The target is a YCII-related domain-containing protein from bacteria; the sequence shown may be one domain of it.

Target sequence: MYYLLFYDYVEDILERRTPYRAEHLALAQAAHERGELLMVGALAEPVDGAVFIFKTESPEPIEAFVHNDPYVRHGLVTAWRIRPWTVVIGG

Starting binder, a nanobody numbered sequentially along its chain: QVQLVESGGGLVQAGGSLRLSCAASGFTFKILIMRWYRQAPGKEREWVAAISVSSGSTYYADSVKGRFTISRDNAKNTVYLQMNSLKPEDTAVYYCNVLAKTAEYRARTYWGQGTQVTVSA

Computed backbone of the complex, before any changes:
């Protein structure tokens, strides 16, 4: 099943993420290597959120990812949500 | 109907201690993380400490490590900040912040109103 994970970021994310970015990217890279996370990117102009594309059997591994993310732990993410996603093209 | 109410602020001399409390009420879904921030006059709000509700793990900004302790009381849904060895640089309004679920797979942050801490030389 495909899922989208959405993050909303604090206004000054580009400055404030610096001490946590290496751990955040390592978490995402590990999920990618397990075949769970297919793609992730920051929104641009402005950088105020991120979209993660997951392929998992349930939302639970995605919630675990969120729980372990230093961006979430340290309050850089002001809201998140997980939505099931019906892929029409590209899946 | 969600409320975060900070208390325990005040005036204290350098080297002294204060304990801040934040009582959370009106949350129908789980609180995931509880945090403290502070904002000194003329400065941006900065993160101070966090506690994960599920694991009990605690995290601190470098400027307060070894002096401040975050803890929580599950029964009262309350987070505390024990502040020891206070310095004039710790003078700020201290804000409670929580990350809480709003549905099974959604969460967002909430802010309290703040409590003033003033540390005199």
């Amino acid at each position: 099943m495909y899922y989208l994970l959405f993050y909303d970021y604090v206004e000054d994310i580009l400055e404030r993420r610096t001490p946590y970015r290496a751990e955040h990217l390592a978490l995402a890279q590990a999920a990618h290597e397990r075949g769970e996370l297919l793609m992730v990117g920051a929104l641009a102009e402005p950088v105020d959120g991120a979209v993660f594309i997951f392929k998992t059997e349930s939302p639970e591994p995605i919630e675990a990812f969120v729980h372990n993310d230093p961006y979430v732990r340290h309050g850089l993410v002001t809201a998140w949500r997980i939505r099931p996603w019906t892929v029409v093209i590209g899946g | 109907q969600v409320q975060l109410v900070e208390s325990g602020g005040g005036l204290v001399q350098a080297g002294g201690s204060l304990r801040l409390s934040c009582a959370a009420s009106g949350f129908t879904f789980k609180i995931l993380i509880m945090r403290w921030y502070r904002q000194a006059p003329g400065k941006e709000r900065e993160w101070v400490a966090a506690i994960s509700v599920s694991s009990g793990s605690t995290y601190y900004a470098d400027s307060v490590k070894g002096r401040f302790t975050i803890s929580r009381d599950n029964a009262k849904n309350t987070v505390y900040l024990q502040m020891n060895s206070l310095k004039p640089e710790d003078t700020a309004v201290y804000y409670c912040n929580v990350l809480a679920k709003t549905a099974e797979y959604r969460a967002r942050t909430y802010w309290g109103q703040g409590t003033q801490v003033t540390v005199s030389a």

The effects described here, structures and outcomes alike, are computed rather than measured: they are likely, but no experiment has verified them.

The first mutant carries R106P in CDR3. In the baseline, which at this point is the starting design, R106 of the binder packs against R81 on a strand of the target. Upon R106P, the complex with the target is predicted to form far less readily, so the baseline stands. The model gives no reliable placement for P106, so its contacts can't be read. A likely reason is that proline is rigid and has no backbone N–H, which suits a loop poorly when its neighbors Y105 and A107 hydrogen-bond to the target through their backbones.

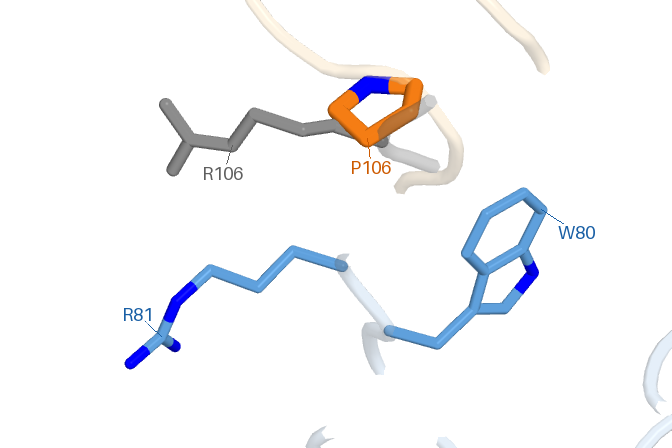
R106P near target residues W80 and R81, with the old side chain gray, the new one orange, the target blue, and the mutant laid onto the earlier design's pose. Throughout, dashed lines are the polar contacts of just the one model drawn; the text counts only contacts that most of the models share.

The next mutant combines I33A in CDR1 with K101Y in CDR3. Binder I33 packs on V72 of the target, and K101 forms a salt bridge with target E63. The I33A/K101Y form of the binder is predicted to grip the target much less tightly, and the baseline is kept. Neither new residue has a dependable placement. Alanine offers less greasy surface to V72, and tyrosine can't replace the charge of lysine opposite E63; either loss could matter, and the pair doesn't separate them.

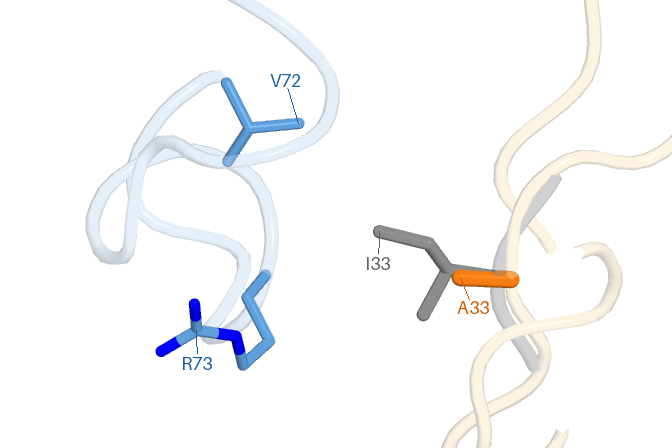
I33A near target residues V72 and R73, laid onto the earlier design's pose.

I33S is then paired with R106K, touching the same two baseline contacts: I33 on V72 and R106 on R81. When I33S/R106K is modeled, the complex is strongly destabilized by prediction, and the baseline doesn't change. The new side chains can't be placed with confidence. Serine is small and polar where V72 presents a hydrophobic surface, which may be part of the cost, while lysine keeps the positive charge facing R81. The share owed to each substitution is unknown.

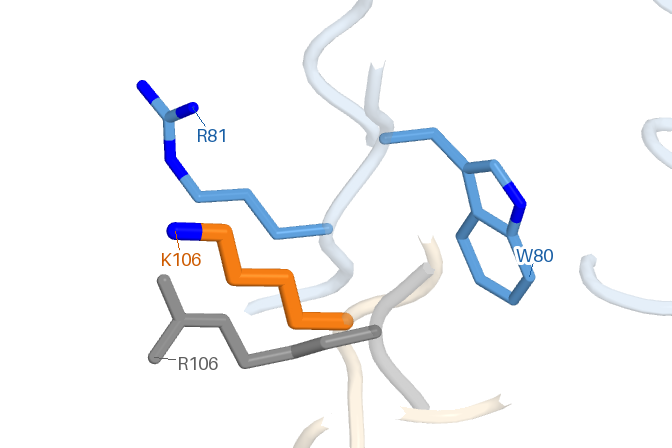
R106K near target residues W80 and R81.

Y105G strips the side chain from a central CDR3 residue. Y105 packs on P59, E63 and I82 of the target and pairs with I82 through a backbone-to-backbone hydrogen bond. The predicted affinity flag for Y105G reads DOWN, by a wide margin, and the baseline remains. No trustworthy pose emerges for G105. Glycine has no side chain to cover those three target residues, and the flexibility it adds may also loosen the loop.

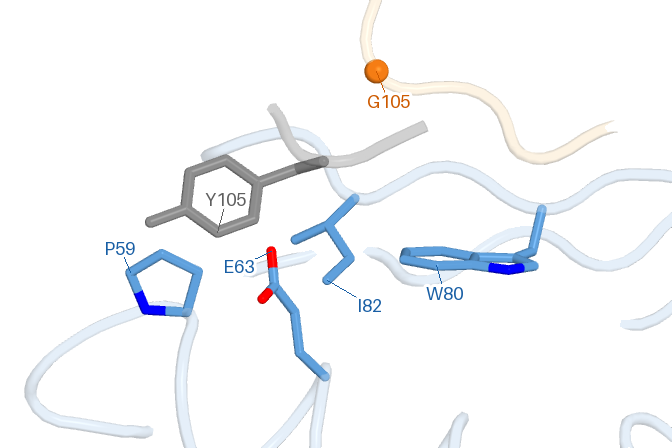
Y105G near target residues P59, E63, W80 and I82.

L99T changes a CDR3 residue that sits at the edge of the interface, making only marginal contact with V72 and W80 of the target. The effect of L99T on binding, judged against the baseline, is a predicted reduction, plain rather than drastic, and L99 stays. T99 keeps only a faint contact with W80. Elsewhere, I33 loses V72, R35 now packs on R73, and the side-chain hydrogen bond of T109 moves from the backbone of T78 to that of V77. Threonine is smaller and more polar than leucine, so it probably supports this hydrophobic patch less well.

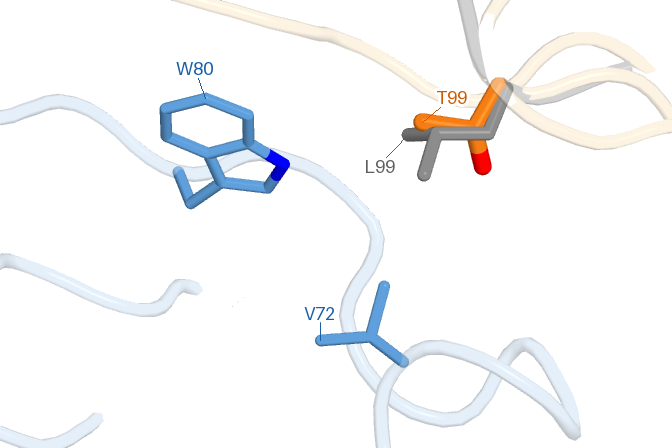
L99T near target residues V72 and W80.

R106E reverses the charge at position 106, where the baseline arginine packs on target R81. Upon R106E, the complex is predicted to form more readily, and the mutant becomes the new baseline. E106 still packs on R81, so the listed contact is the same; what differs is the charge. Two arginines facing each other should repel, whereas glutamate beside R81 should attract, which is the likely source of the gain.

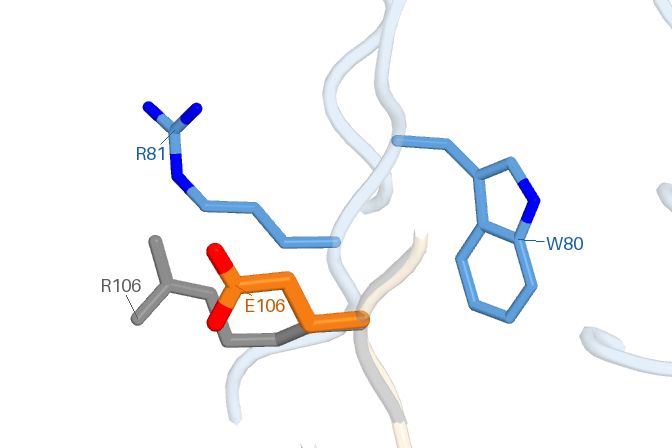
R106E near target residues W80 and R81.

With E106 in place, T102V alters a CDR3 residue that has no steady contact with the target. The T102V form of the binder is predicted to grip the target more tightly, and it is carried forward as the baseline. V102 has no steady target contact either, so the interface doesn't explain the improvement.

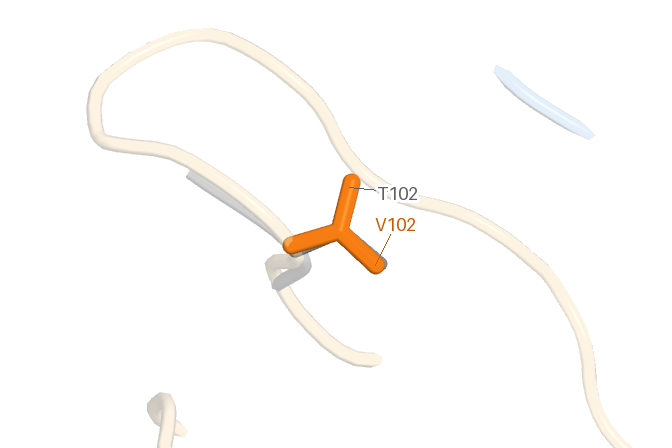
T102V, with no target residue close enough to be drawn.

E106R puts arginine back at position 106 in the presence of V102. The baseline E106 packs on target R81. When E106R is modeled, the complex is destabilized by prediction, and E106 is retained. R106 packs on R81 just as glutamate does, which again points to charge rather than lost contact: like charges now face each other.

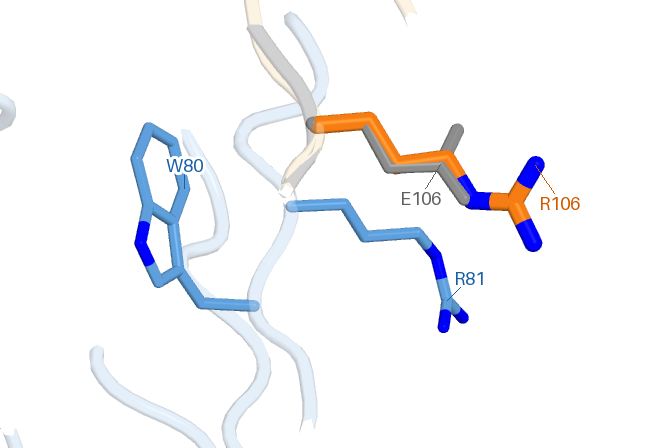
E106R near target residues W80 and R81.

E106D keeps the negative charge but shortens the side chain that packs on target R81. The predicted affinity flag for E106D reads DOWN, and the baseline keeps its glutamate. D106 still packs on R81. With charge and contact both preserved, the shorter reach of aspartate is the probable handicap.

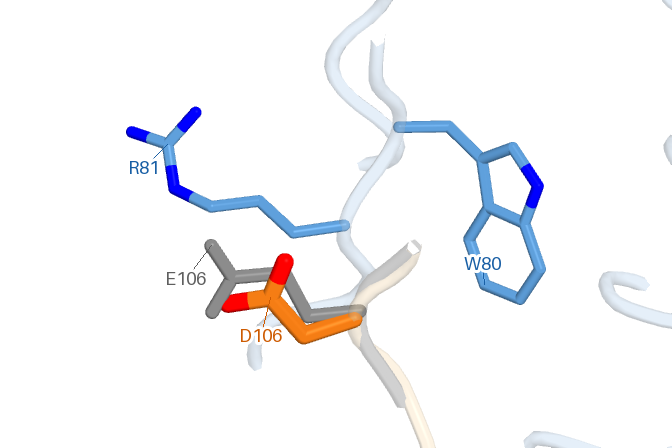
E106D near target residues W80 and R81.

T109R addresses the far end of the CDR3 contact. T109 packs on target T78, pairs with it backbone to backbone, and also hydrogen-bonds to the T78 backbone through its side chain. The effect of T109R on binding, judged against the baseline, is a large predicted reduction, so T109 stays. R109 keeps the packing and the backbone pairing, but its side chain now hydrogen-bonds to the backbone of G75 instead. A long, charged side chain probably fits poorly in a place that suits a small one.

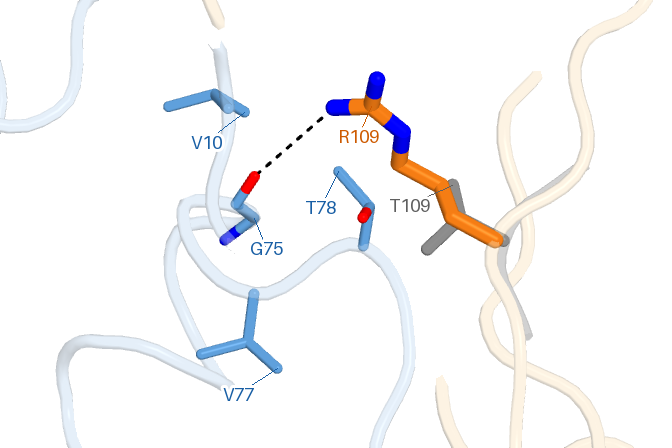
T109R near target residues V10, G75, V77 and T78.

A107Y places a large aromatic ring in the middle of CDR3. The baseline A107 packs on target W80 and shares a backbone-to-backbone hydrogen bond with it. Upon A107Y, the complex is predicted to form far less readily, and A107 is kept. The model can't place Y107 reliably. Tyrosine is much bulkier than alanine, and the likely problem is a lack of room against W80.

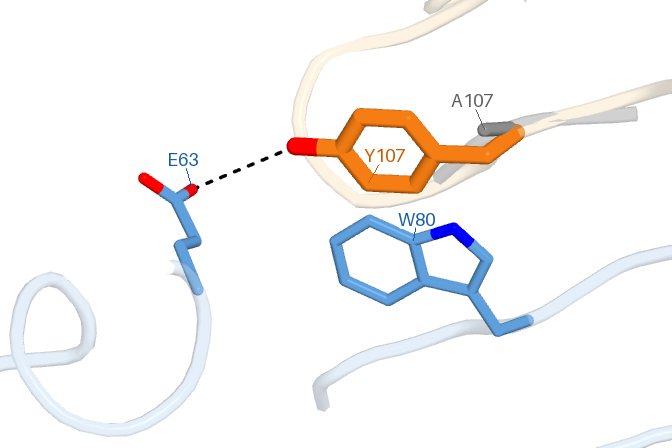
A107Y near target residues E63 and W80.

A107V tests a much smaller increase in size at the same position, against the same packing and backbone pairing with target W80. The A107V form of the binder is predicted to grip the target much less tightly, and the baseline is unchanged. V107 has no confident placement. Since valine adds only a little bulk, the space here appears to be very tight.

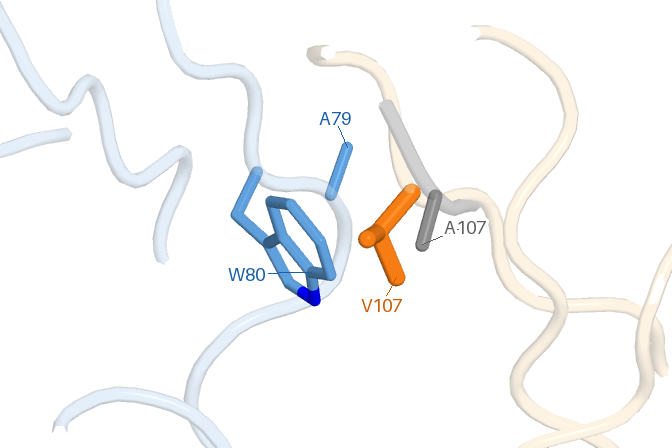
A107V near target residues A79 and W80, laid onto the earlier design's pose.

A107W goes to the largest side chain, again replacing the alanine that packs on and pairs with target W80. When A107W is modeled, the complex is strongly destabilized by prediction, and A107 remains. W107 isn't placed dependably either. An aromatic partner for W80 might look attractive, but size seems to outweigh that here.

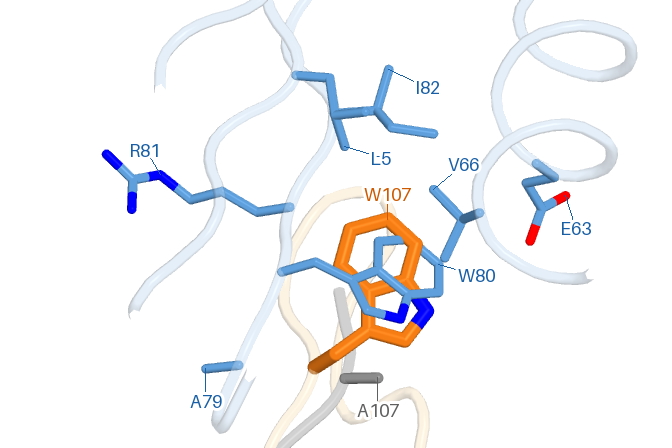
A107W near target residues W80, E63, V66 and R81, among others, laid onto the earlier design's pose.

F29R in CDR1 and S55D in CDR2 are made together. Neither F29 nor S55 has a steady contact with the target in the baseline. The predicted affinity flag for F29R/S55D reads UP, and the double mutant becomes the new baseline. R29 and D55 make no steady target contact, so the contacts don't account for the gain, nor can it be assigned to one of the two.

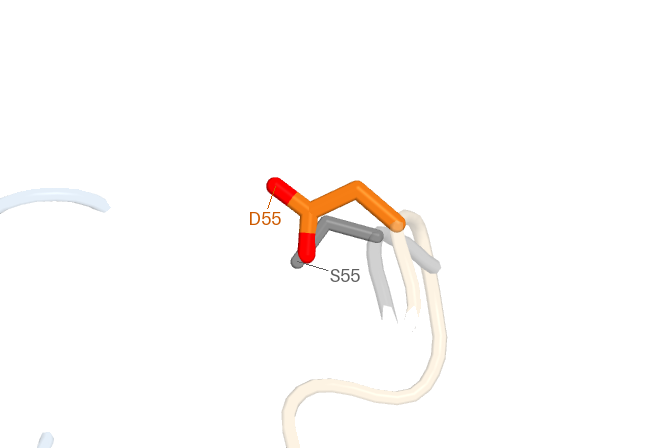
S55D, with no target residue close enough to be drawn.

I33E in CDR1 is combined with Y105W in CDR3. In the baseline, I33 packs on target V72, while Y105 covers P59, E63 and I82 and pairs with the I82 backbone. The effect of I33E/Y105W on binding, judged against the baseline, is a large predicted reduction, and neither substitution is kept. W105 retains all of Y105's contacts and adds E60, but E33 only grazes R73. Binder L32 also loses W80, although Y37 gains a hydrogen bond to the G75 backbone and R108 packs on A79. Trading a hydrophobic side chain for a charged one beside V72 is a plausible cause, though the pairing leaves W105 under suspicion too.

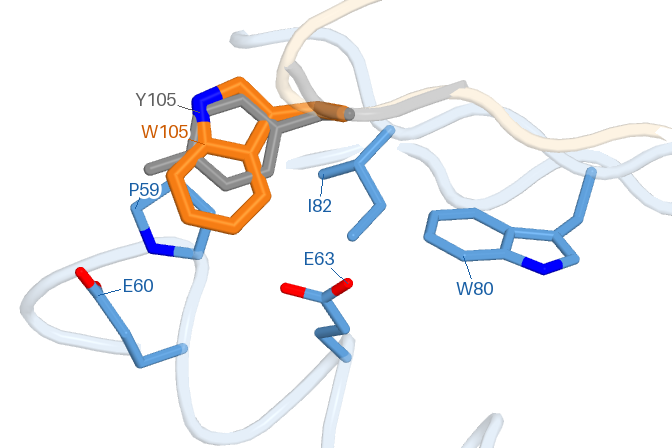
Y105W near target residues P59, E60, E63, W80 and I82.

L32E in CDR1 joins T109S in CDR3. The baseline L32 packs on target W80, and T109 holds T78 by packing and by backbone and side-chain hydrogen bonds. Upon L32E/T109S, the complex is predicted to form far less readily, and the baseline stands. S109 keeps every T109 contact. E32 packs on and hydrogen-bonds to H67 and W80, yet it sits near E63, which has the same charge. Y37, Y59 and R108 gain contacts as well, so the tally of contacts doesn't explain the loss; repulsion from E63 may contribute.

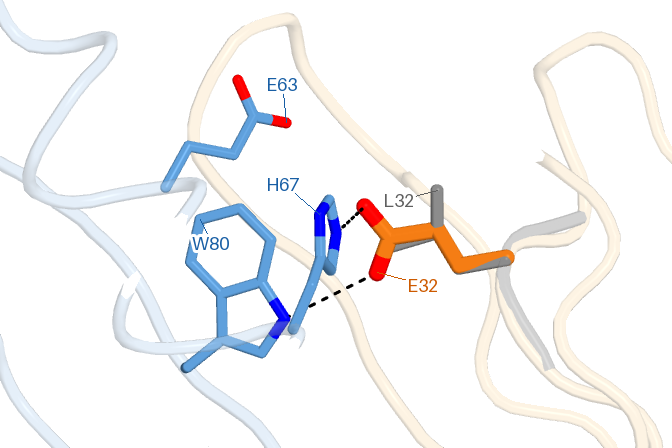
L32E near target residues E63, H67 and W80.

Y105I exchanges the tyrosine that packs on target P59, E63 and I82 for a smaller, non-aromatic residue. The Y105I form of the binder is predicted to grip the target much less tightly, and Y105 stays. I105 keeps the backbone pairing with I82 and packs on it, but no longer covers P59 or E63. The likely reason is the loss of the broad aromatic surface, which R108's new packing on A79 doesn't offset.

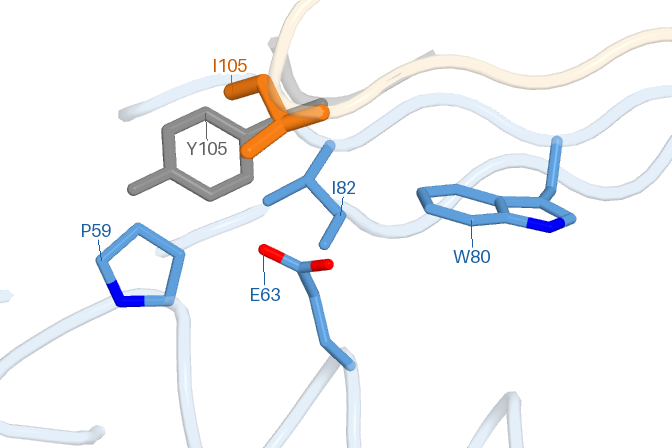
Y105I near target residues P59, E63, W80 and I82.

T109N changes the residue that packs on target T78 and hydrogen-bonds to its backbone through both backbone and side chain. When T109N is modeled, the complex is strongly destabilized by prediction, and the baseline keeps T109. N109 retains the packing and backbone pairing but loses the side-chain hydrogen bond. L32 also loses W80, while R35 packs on G75 and R108 on A79. Asparagine is larger and more polar than threonine, and probably suits this spot less well.

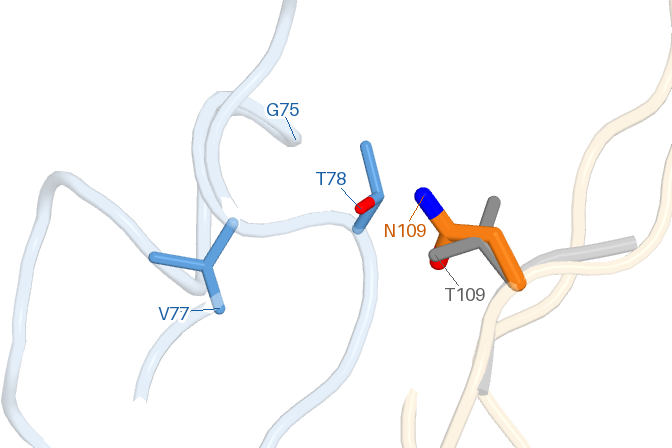
T109N near target residues G75, V77 and T78.

The best design overall is therefore the starting nanobody with F29R, S55D, T102V and R106E, predicted to bind far better than the start.

Final binder: QVQLVESGGGLVQAGGSLRLSCAASGFTRKILIMRWYRQAPGKEREWVAAISVSDGSTYYADSVKGRFTISRDNAKNTVYLQMNSLKPEDTAVYYCNVLAKVAEYEARTYWGQGTQVTVSA

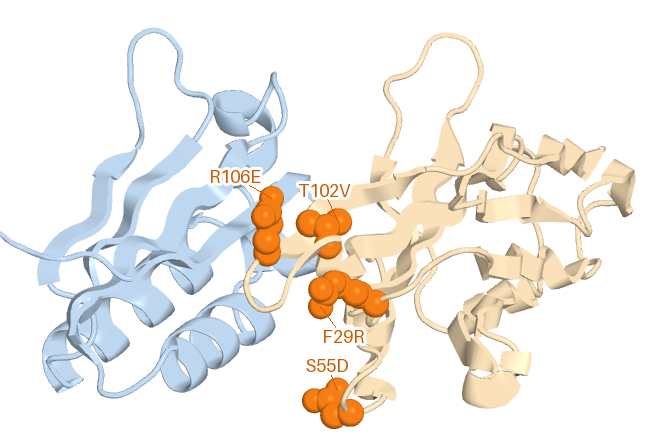
The whole final complex, with the target pale blue, the binder pale orange, and the side chains that differ from the start shown as orange spheres.

For this target, the predictions favor a binder whose CDR3 lies along the strand from T78 to I82, with the backbones of Y105, A107 and T109 pairing with I82, W80 and T78. Position 105 wants a broad aromatic side chain: glycine and isoleucine both cost a great deal, and tryptophan, seen only beside I33E, remains unresolved. Position 107 wants alanine, since even valine is too much. Position 109 wants threonine; arginine and asparagine are poor choices, and serine is doubtful, having been tried only with L32E. Position 106 wants a negative charge with the reach of glutamate to face R81, and proline there is best avoided.

In CDR1, a hydrophobic residue at 33 facing V72 looks preferable to alanine, serine or glutamate, and leucine at 32 looks safer than glutamate near E63, though all of these replacements came with a second change. Leucine at 99 is worth keeping. Lysine at 101, opposite E63, is sensible on charge, but its only replacement was also part of a pair. Finally, the gains from T102V and F29R/S55D show that positions away from the target can matter in the predictions, even when the contacts offer no reason why.